# A minibinder on the helical face of amidophosphoribosyltransferase

The surface that this 66-residue minibinder covered on its target, amidophosphoribosyltransferase, was built mostly from helices. A patch of aromatic and aliphatic side chains lay between a cluster of charged and polar residues and a stretch rich in proline and tyrosine. All structures and outcomes described here were computed, and no affinity was measured.

Target sequence: MVERSKDWIRQAERDLAVAEDLLGAEDFEWSCFVAQQAAEKGIKAVLQRLNASAWGHSVFELMRIMSNKVEVNEELLNCARSLDRYYVPTRYPNGFESGSPYEYFTRRDAEDAIVCSRRIIEFCNGILA

Starting binder sequence: MSESVYEFIRIALGDPDEEDVEKLFDLIRELKSRGITKSEYELVKVLITSLDLDGKEEELMELLDS

Predicted starting complex, target first:
């Protein structure tokens, strides 16, 4: 099987760019979701390089697994906690419905999610360099 | 976002089996036939690259980009 860590980190970077485009289009809910997905992929890229098994969609739990092998500061852990708010299946276990709490996502939420995701991806890139 | 994109999201996040993935192919065809927007394209692409879609992720991407 071909190693996929470089593919994962490139996909993370593309997803972050998509989150920025969605912020610019004022699609704040999806900007937040995509920012969470970008961070998830970045951490999975590192875990694959480190030959660690990583399953699931919690950025915080994946970050904790990674912290067993590399030093992770509290700022990154807090970013990971913040991003977990935006994973859609956790918030909508049976799918998406109109008029739900999604309508309360703000520009600030998307901006904060993107900042957190970028910090995580930059950290991951530093490990993979 | 169109109703087809919301249906795509619902199915993709629901741990789709083979029959569900056939619906994802049909939804992409529908989106393309009426002119998928840039925002719709990019979000669908994120979902295909982020989720386990019964091993059909590459085929779905090929259809999206065709």
């Amino acid at each position: 099987m071909v190693e996929r860590s470089k593919d994962w980190i490139r996909q993370a970077e593309r997803d972050l760019a998509v989150a920025e485009d969605l912020l610019g289009a004022e699609d704040f809910e999806w900007s937040c979701f995509v920012a969470q997905q970008a961070a998830e992929k970045g951490i999975k890229a590192v875990l694959q390089r480190l030959n660690a098994s990583a399953w699931g969609h919690s950025v915080f739990e994946l970050m904790r697994i990674m912290s067993n092998k590399v030093e992770v500061n509290e700022e990154l852990l807090n970013c990971a906690r913040s991003l977990d708010r935006y994973y859609v299946p956790t918030r909508y276990p049976n799918g998406f419905e109109s008029g739900s709490p999604y309508e309360y996502f703000t520009r600030r939420d998307a901006e904060d999610a993107i900042v957190c995701s970028r910090r995580i991806i930059e950290f991951c890139n530093g490990i993979l360099a | 976002m169109s109703e087809s994109v919301y249906e795509f999201i619902r199915i993709a996040l629901g741990d789709p089996d083979e029959e569900d993935v056939e619906k994802l192919f049909d939804l992409i065809r529908e989106l393309k036939s009426r002119g998928i927007t840039k925002s719709e394209y990019e979000l669908v692409k994120v979902l295909i690259t982020s989720l386990d879609l019964d091993g059909k992720e590459e085929e779905l991407m090929e259809l999206l980009d065709s």

The binder initially met this surface mainly through helix 3, with Val46 against target Asp15, Val18 and Val34. From helix 1, binder Tyr6 and Ile9 reached target Phe96 and Trp30, respectively. In each round, a script mutated the working design, meaning the best variant so far, and only mutations from rounds that improved on it were carried forward.

## The polar side of helix 3

Round 1 combined Lys38Met and Ser50Asn, and predicted affinity was essentially unchanged. Position 38 had no lasting target contact in either form. Binder Ser50 had hydrogen-bonded to target Gln37 and Lys41, whereas the asparagine only rested against the lysine, in a shifted pose. Those bonds therefore seemed dispensable in this setting.

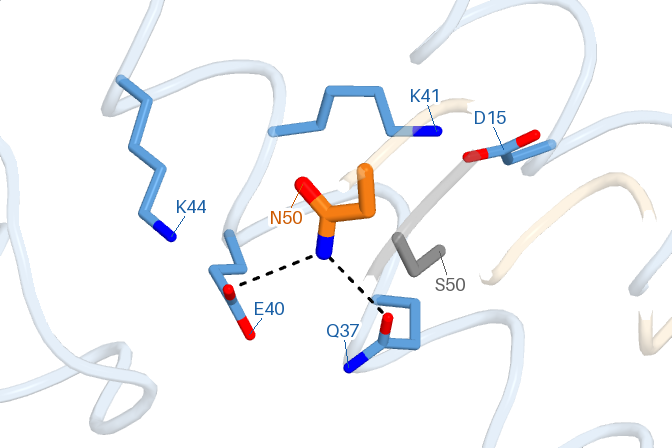
Ser50Asn near target Gln37 and Lys41, with the old side chain in gray, the new one in orange and target residues in blue. Here and below, any dashes link polar atoms that lie close in one sampled model; some don't hold up in repeat predictions, and the text doesn't count them.

Glu42Trp, in round 2, scored about level with the working design. Both side chains lay against target Val18, so the large indole apparently offered no net advantage over glutamate.

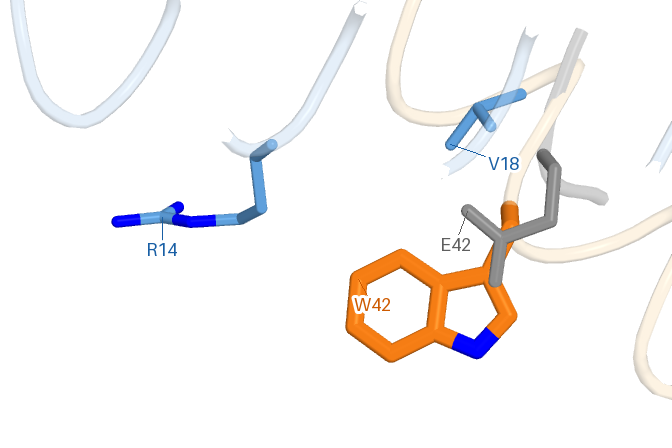
Glu42Trp beside target Arg14 and Val18.

Round 3 introduced Lys45Arg, which was predicted to bind better and was kept. The lysine had sat near the like charge of target Arg14. Arginine still faced that charge, and also that of target Lys41, but it packed against Arg14 and formed a salt bridge with target Asp15. Its broad guanidinium group probably gained enough to outweigh the repulsion.

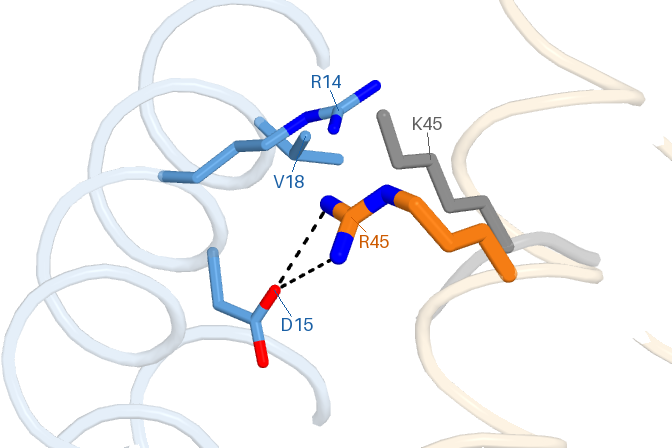
Lys45Arg with target Arg14, Asp15 and Val18.

## Position 13 on helix 1

In round 4, Leu13Tyr with Thr49Trp made no appreciable difference in silico. Binder Leu13 had only grazed target Phe33, while tyrosine contacted target Phe33, His57, Tyr87, Val88 and Pro89 and hydrogen-bonded to Gln37. On helix 3, position 49 exchanged a hydrogen bond to target Lys41 for packing against target Gln11. Gains and losses may have cancelled, but the pairing left that unresolved.

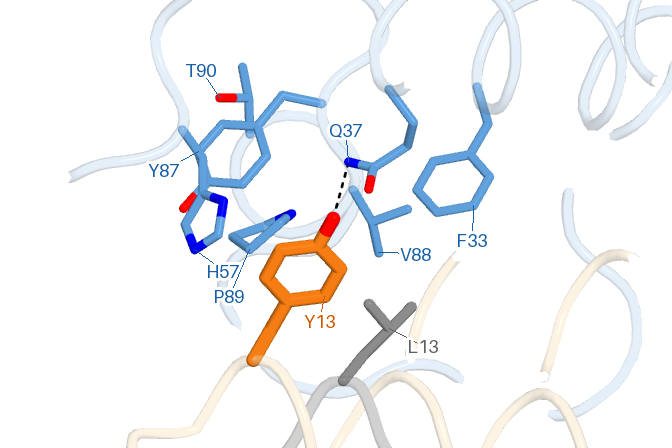
Leu13Tyr among target Phe33, Gln37, His57, Tyr87 and Pro89.

Leu13Val outperformed the working design in silico in round 5 and was carried forward. The binder shifted, and the faint contact with target Phe33 gave way to packing against target Pro89. The shorter side chain may have let the binder settle more favorably.

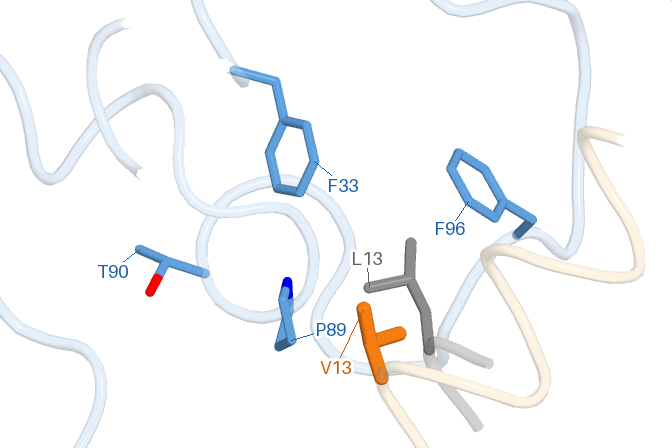
Leu13Val near target Phe33 and Pro89.

## Around the middle of helix 3

Round 6 paired Ser39Thr with Val46Ile; predicted affinity was higher, and both were retained. Position 39 merely brushed target Leu22 before and after. Binder Val46 by then packed against target Asp15, Val34 and Gln37, and isoleucine added target Val18, although the pose moved and a backbone hydrogen bond to target Lys41 disappeared. Better filling by the extra carbon was a plausible cause, though neither mutation was tested alone.

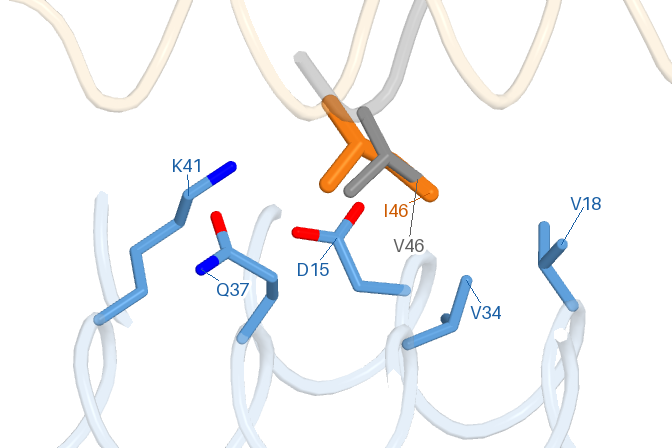
Val46Ile among target Asp15, Val18, Val34 and Gln37.

Ile46Phe scored far below the working design in round 7. The ring reached target Phe33 but lost Val18. As the binder moved, its Tyr6 found target Leu22 and Asp27, while its Met1 and Leu43 left target Trp30 and its Glu42 left target Val18. The site appeared too small to take a ring without disturbing neighboring contacts.

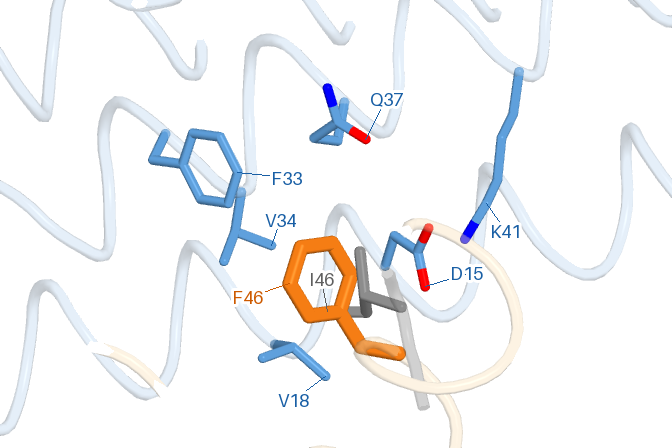
Ile46Phe with target Val18, Phe33, Val34 and Gln37.

With Val13Leu and Leu47Ser, the round 8 variant was predicted to bind better and became the working design. The restored leucine now lay against target Phe33 and Tyr87, with a backbone hydrogen bond to the latter. Position 47 largely withdrew from target Phe33, binder Ile9 gained contact with that ring, and binder Tyr6 hydrogen-bonded to target Glu29. Since valine had earlier been favored over leucine, the preference at position 13 may have depended on its neighbors, with serine perhaps making room for helix 1.

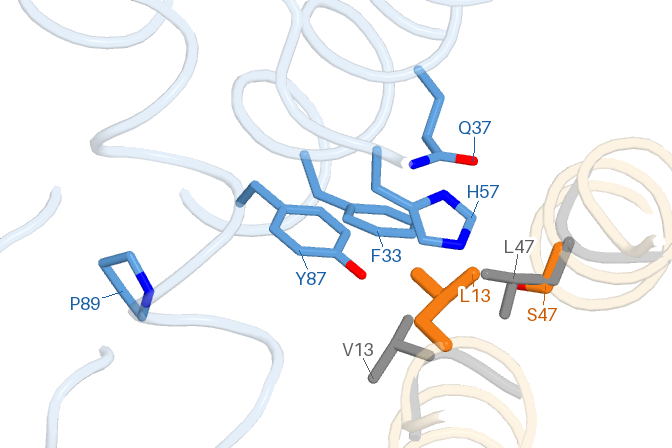
Val13Leu and Leu47Ser around target Phe33, Tyr87 and Pro89.

Round 9 tested Ile46Thr, and predicted affinity was lower. Threonine hydrogen-bonded to target Asp15 and Lys41 but gave up isoleucine's packing against target Asp15, Val18, Val34 and Gln37. Binder Tyr6 also lost its bond to target Glu29. Burying a hydroxyl costs it its water partners, and the new bonds probably could not repay both that and the lost packing.

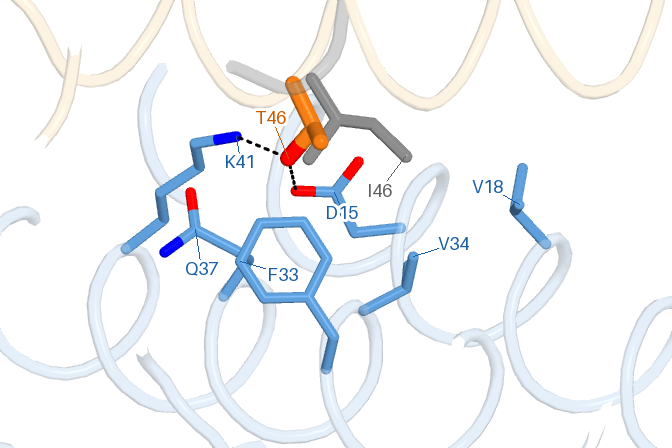
Ile46Thr beside target Asp15, Val18, Val34 and Lys41.

## The amino-terminal turns of helix 3

Leu31Met and Tyr41Arg together underperformed in silico in round 10. Position 31, on helix 2, made no persistent target contact either way. Binder Tyr41 had skimmed target Arg14, whereas arginine held no stable contact. Binder Glu42 lost target Val18, while helix 1 gained target Val88 and Pro89. These mixed changes did not clearly explain the decline.

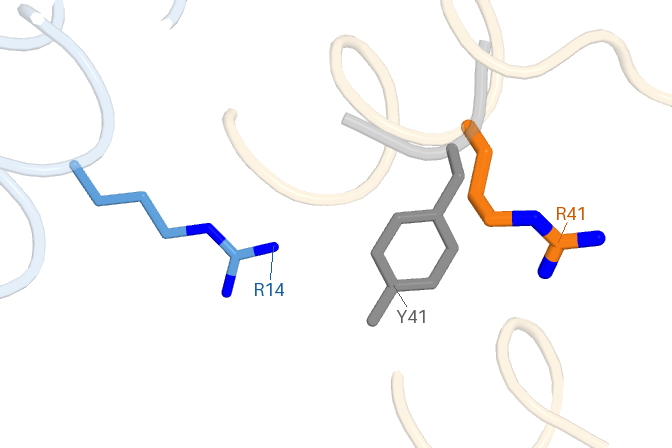
Tyr41Arg and target Arg14.

Round 11 brought Thr39Ile and Glu42His, a pair predicted to bind far worse. Isoleucine made fuller contact with target Leu22. Histidine stayed against target Val18 but lacked the salt bridge that binder Glu42 had by then formed with target Arg14. That loss was a possible cause, though not an isolated one; tryptophan had been tolerated here in a design that had no such bridge.

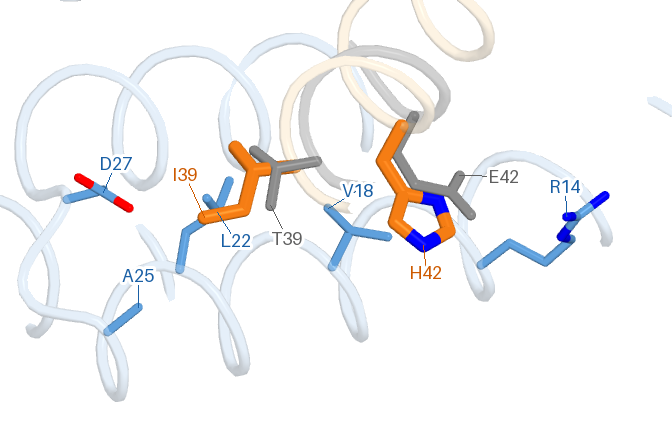
Glu42His and Thr39Ile near target Arg14, Val18 and Leu22.

## Helix 1 and the aromatic patch

The round 12 variant, carrying Tyr6Gln and Ile46Leu, scored below the working design. Glutamine kept target Trp30 and reached Phe96, but lost the tyrosine's hydrogen bond to target Glu29 and its contact with Pro93. Leucine, like phenylalanine and threonine at position 46, missed target Val18. This suggested that side-chain shape mattered there, although either mutation could have been responsible.

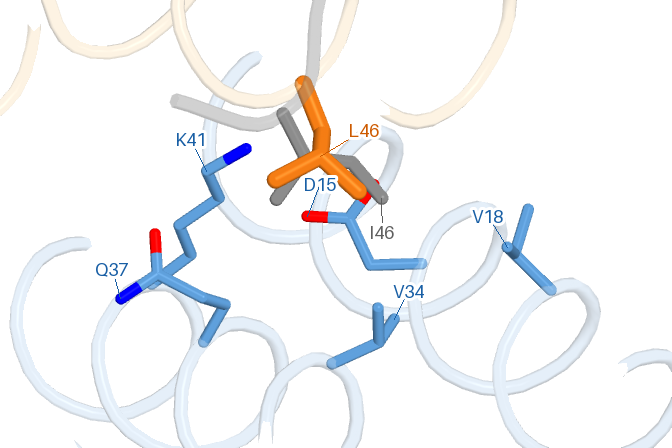
Ile46Leu among target Asp15, Val18, Val34 and Gln37.

Ile9Ser with Asp52Phe lowered predicted affinity in round 13. Binder Ile9 had spanned target Trp30 and Phe33, whereas serine reached only the tryptophan. Loop position 52 remained in marginal contact with target Trp55. Binder Val5 and Tyr6 gained interactions with target Trp30, but binder Ile46 lost the backbone hydrogen bond it had regained with target Lys41. Poorer coverage of the aromatic patch may have contributed.

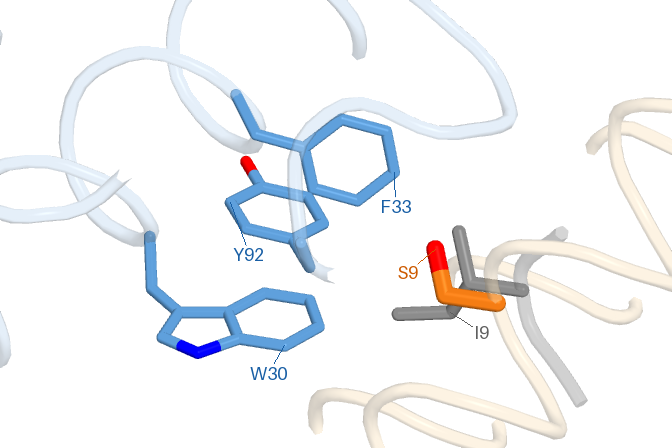
Ile9Ser beside target Trp30, Phe33 and Tyr92.

In round 14, Arg10Lys was predicted to bind about as well as the working design. Arginine had grazed target Pro93, and lysine touched target Pro89, Arg91 and Pro93 just as lightly, as suited a charge-preserving exchange at the rim.

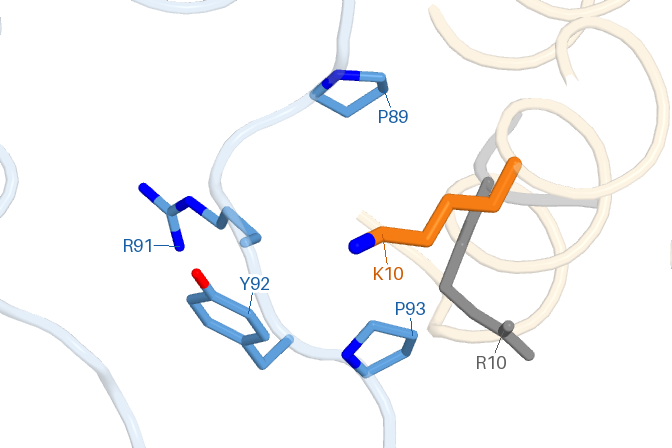
Arg10Lys near target Pro89, Arg91 and Pro93.

## The aromatic patch and its polar borders

Leu43Tyr and Thr49Val underperformed by a wide margin in silico in round 15. Binder Leu43 had nestled against target Trp30 and Phe33, while binder Thr49 had contacted target Gln11 and hydrogen-bonded to target Lys41. The variant could not be placed reliably, so its contacts were unknown. Crowding by tyrosine and loss of the threonine hydroxyl were both possible causes.

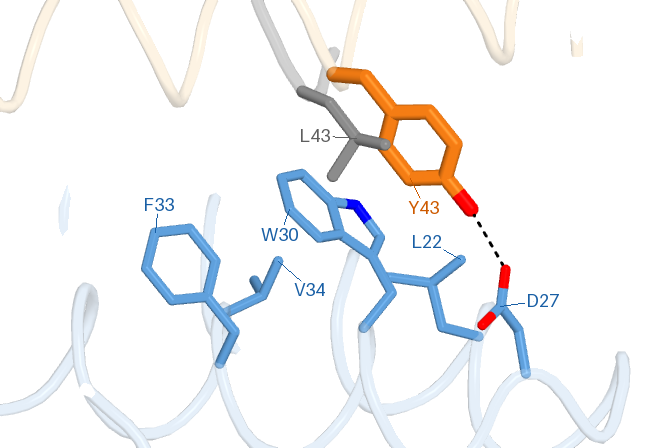
Leu43Tyr with target Leu22, Trp30, Phe33 and Val34.

Round 16 joined Tyr6Arg to Arg10Ala and left predicted affinity about where it was. Arginine at position 6 stayed against target Trp30 and replaced the hydrogen bond to target Glu29 with a salt bridge. Alanine only skirted target Thr90, Arg91 and Tyr92. Arginine seemed able to serve both the packing and polar roles of tyrosine.

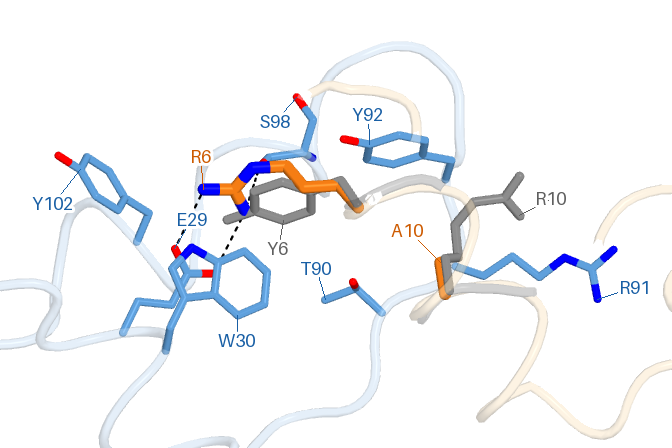
Tyr6Arg and Arg10Ala near target Glu29, Trp30, Arg91 and Tyr92.

Tyr41Arg returned in round 17 alongside Arg45Asn, and predicted affinity was much lower. Position 41 again lost its light touch on target Arg14. Asparagine hydrogen-bonded to that residue, but the packing against it and the salt bridge to target Asp15 were gone, and the binder shifted. The steeper fall than in round 10 was consistent with an important role for binder Arg45.

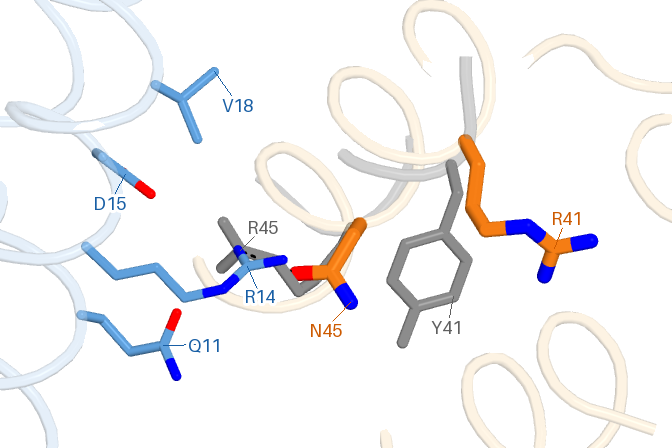
Arg45Asn and Tyr41Arg beside target Gln11, Arg14 and Asp15.

In round 18, Leu43Glu scored far below the working design. Leucine had packed against target Trp30 and Phe33, and with glutamate no dependable binding arrangement emerged. A carboxylate was probably too costly to bury against those rings.

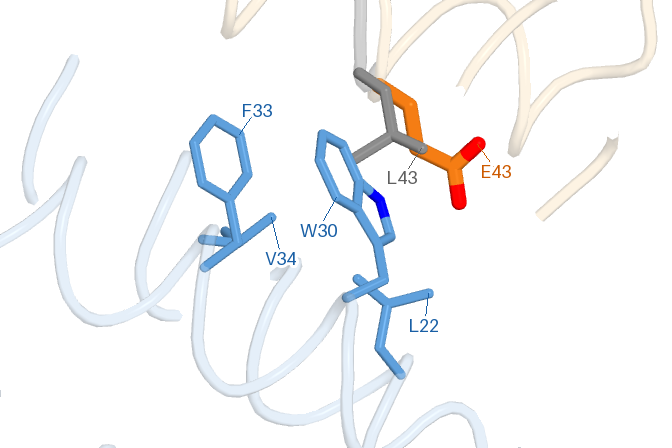
Leu43Glu among target Leu22, Trp30, Phe33 and Val34.

## The interface as a whole

The best design was the one from round 8, predicted to bind far better than the start, with a confidently modelled interface. It carried Ser39Thr, Lys45Arg, Val46Ile and Leu47Ser, position 13 having returned to leucine.

Final binder sequence: MSESVYEFIRIALGDPDEEDVEKLFDLIRELKSRGITKTEYELVRISITSLDLDGKEEELMELLDS

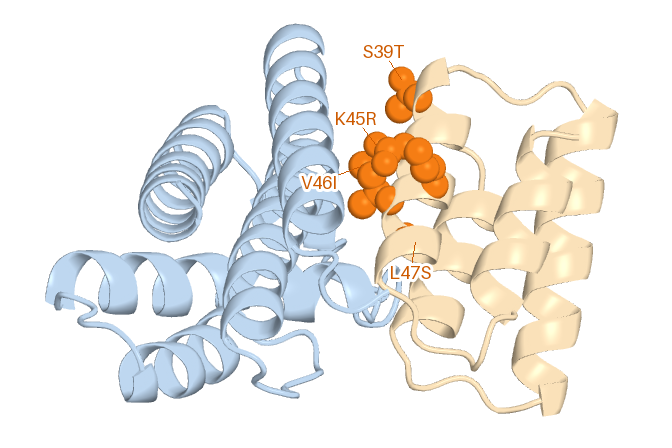
The final complex, with the target in pale blue, the binder in pale orange and side chains that differ from the start as orange spheres.

The predictions favored a closely fitted aliphatic center: binder Ile46 against target Val18 and Val34, binder Leu43 and Ile9 on target Trp30 and Phe33, and binder Leu13 at target Phe33 and Tyr87 when accompanied by a small Ser47. Around it they favored complementary polar partners, with binder Arg45 at target Asp15, binder Glu42 at target Arg14, and tyrosine or arginine at position 6 spanning target Glu29 and Trp30. Binder Thr49 supplied a hydrogen bond to target Lys41, though its separate value was untested.

The clearest things to avoid were an aromatic ring or a small polar side chain at position 46 and a negative charge at position 43. Paired mutations also cautioned, less directly, against tyrosine at 43, leucine at 46, serine at 9, arginine at 41 and the removal of either salt bridge.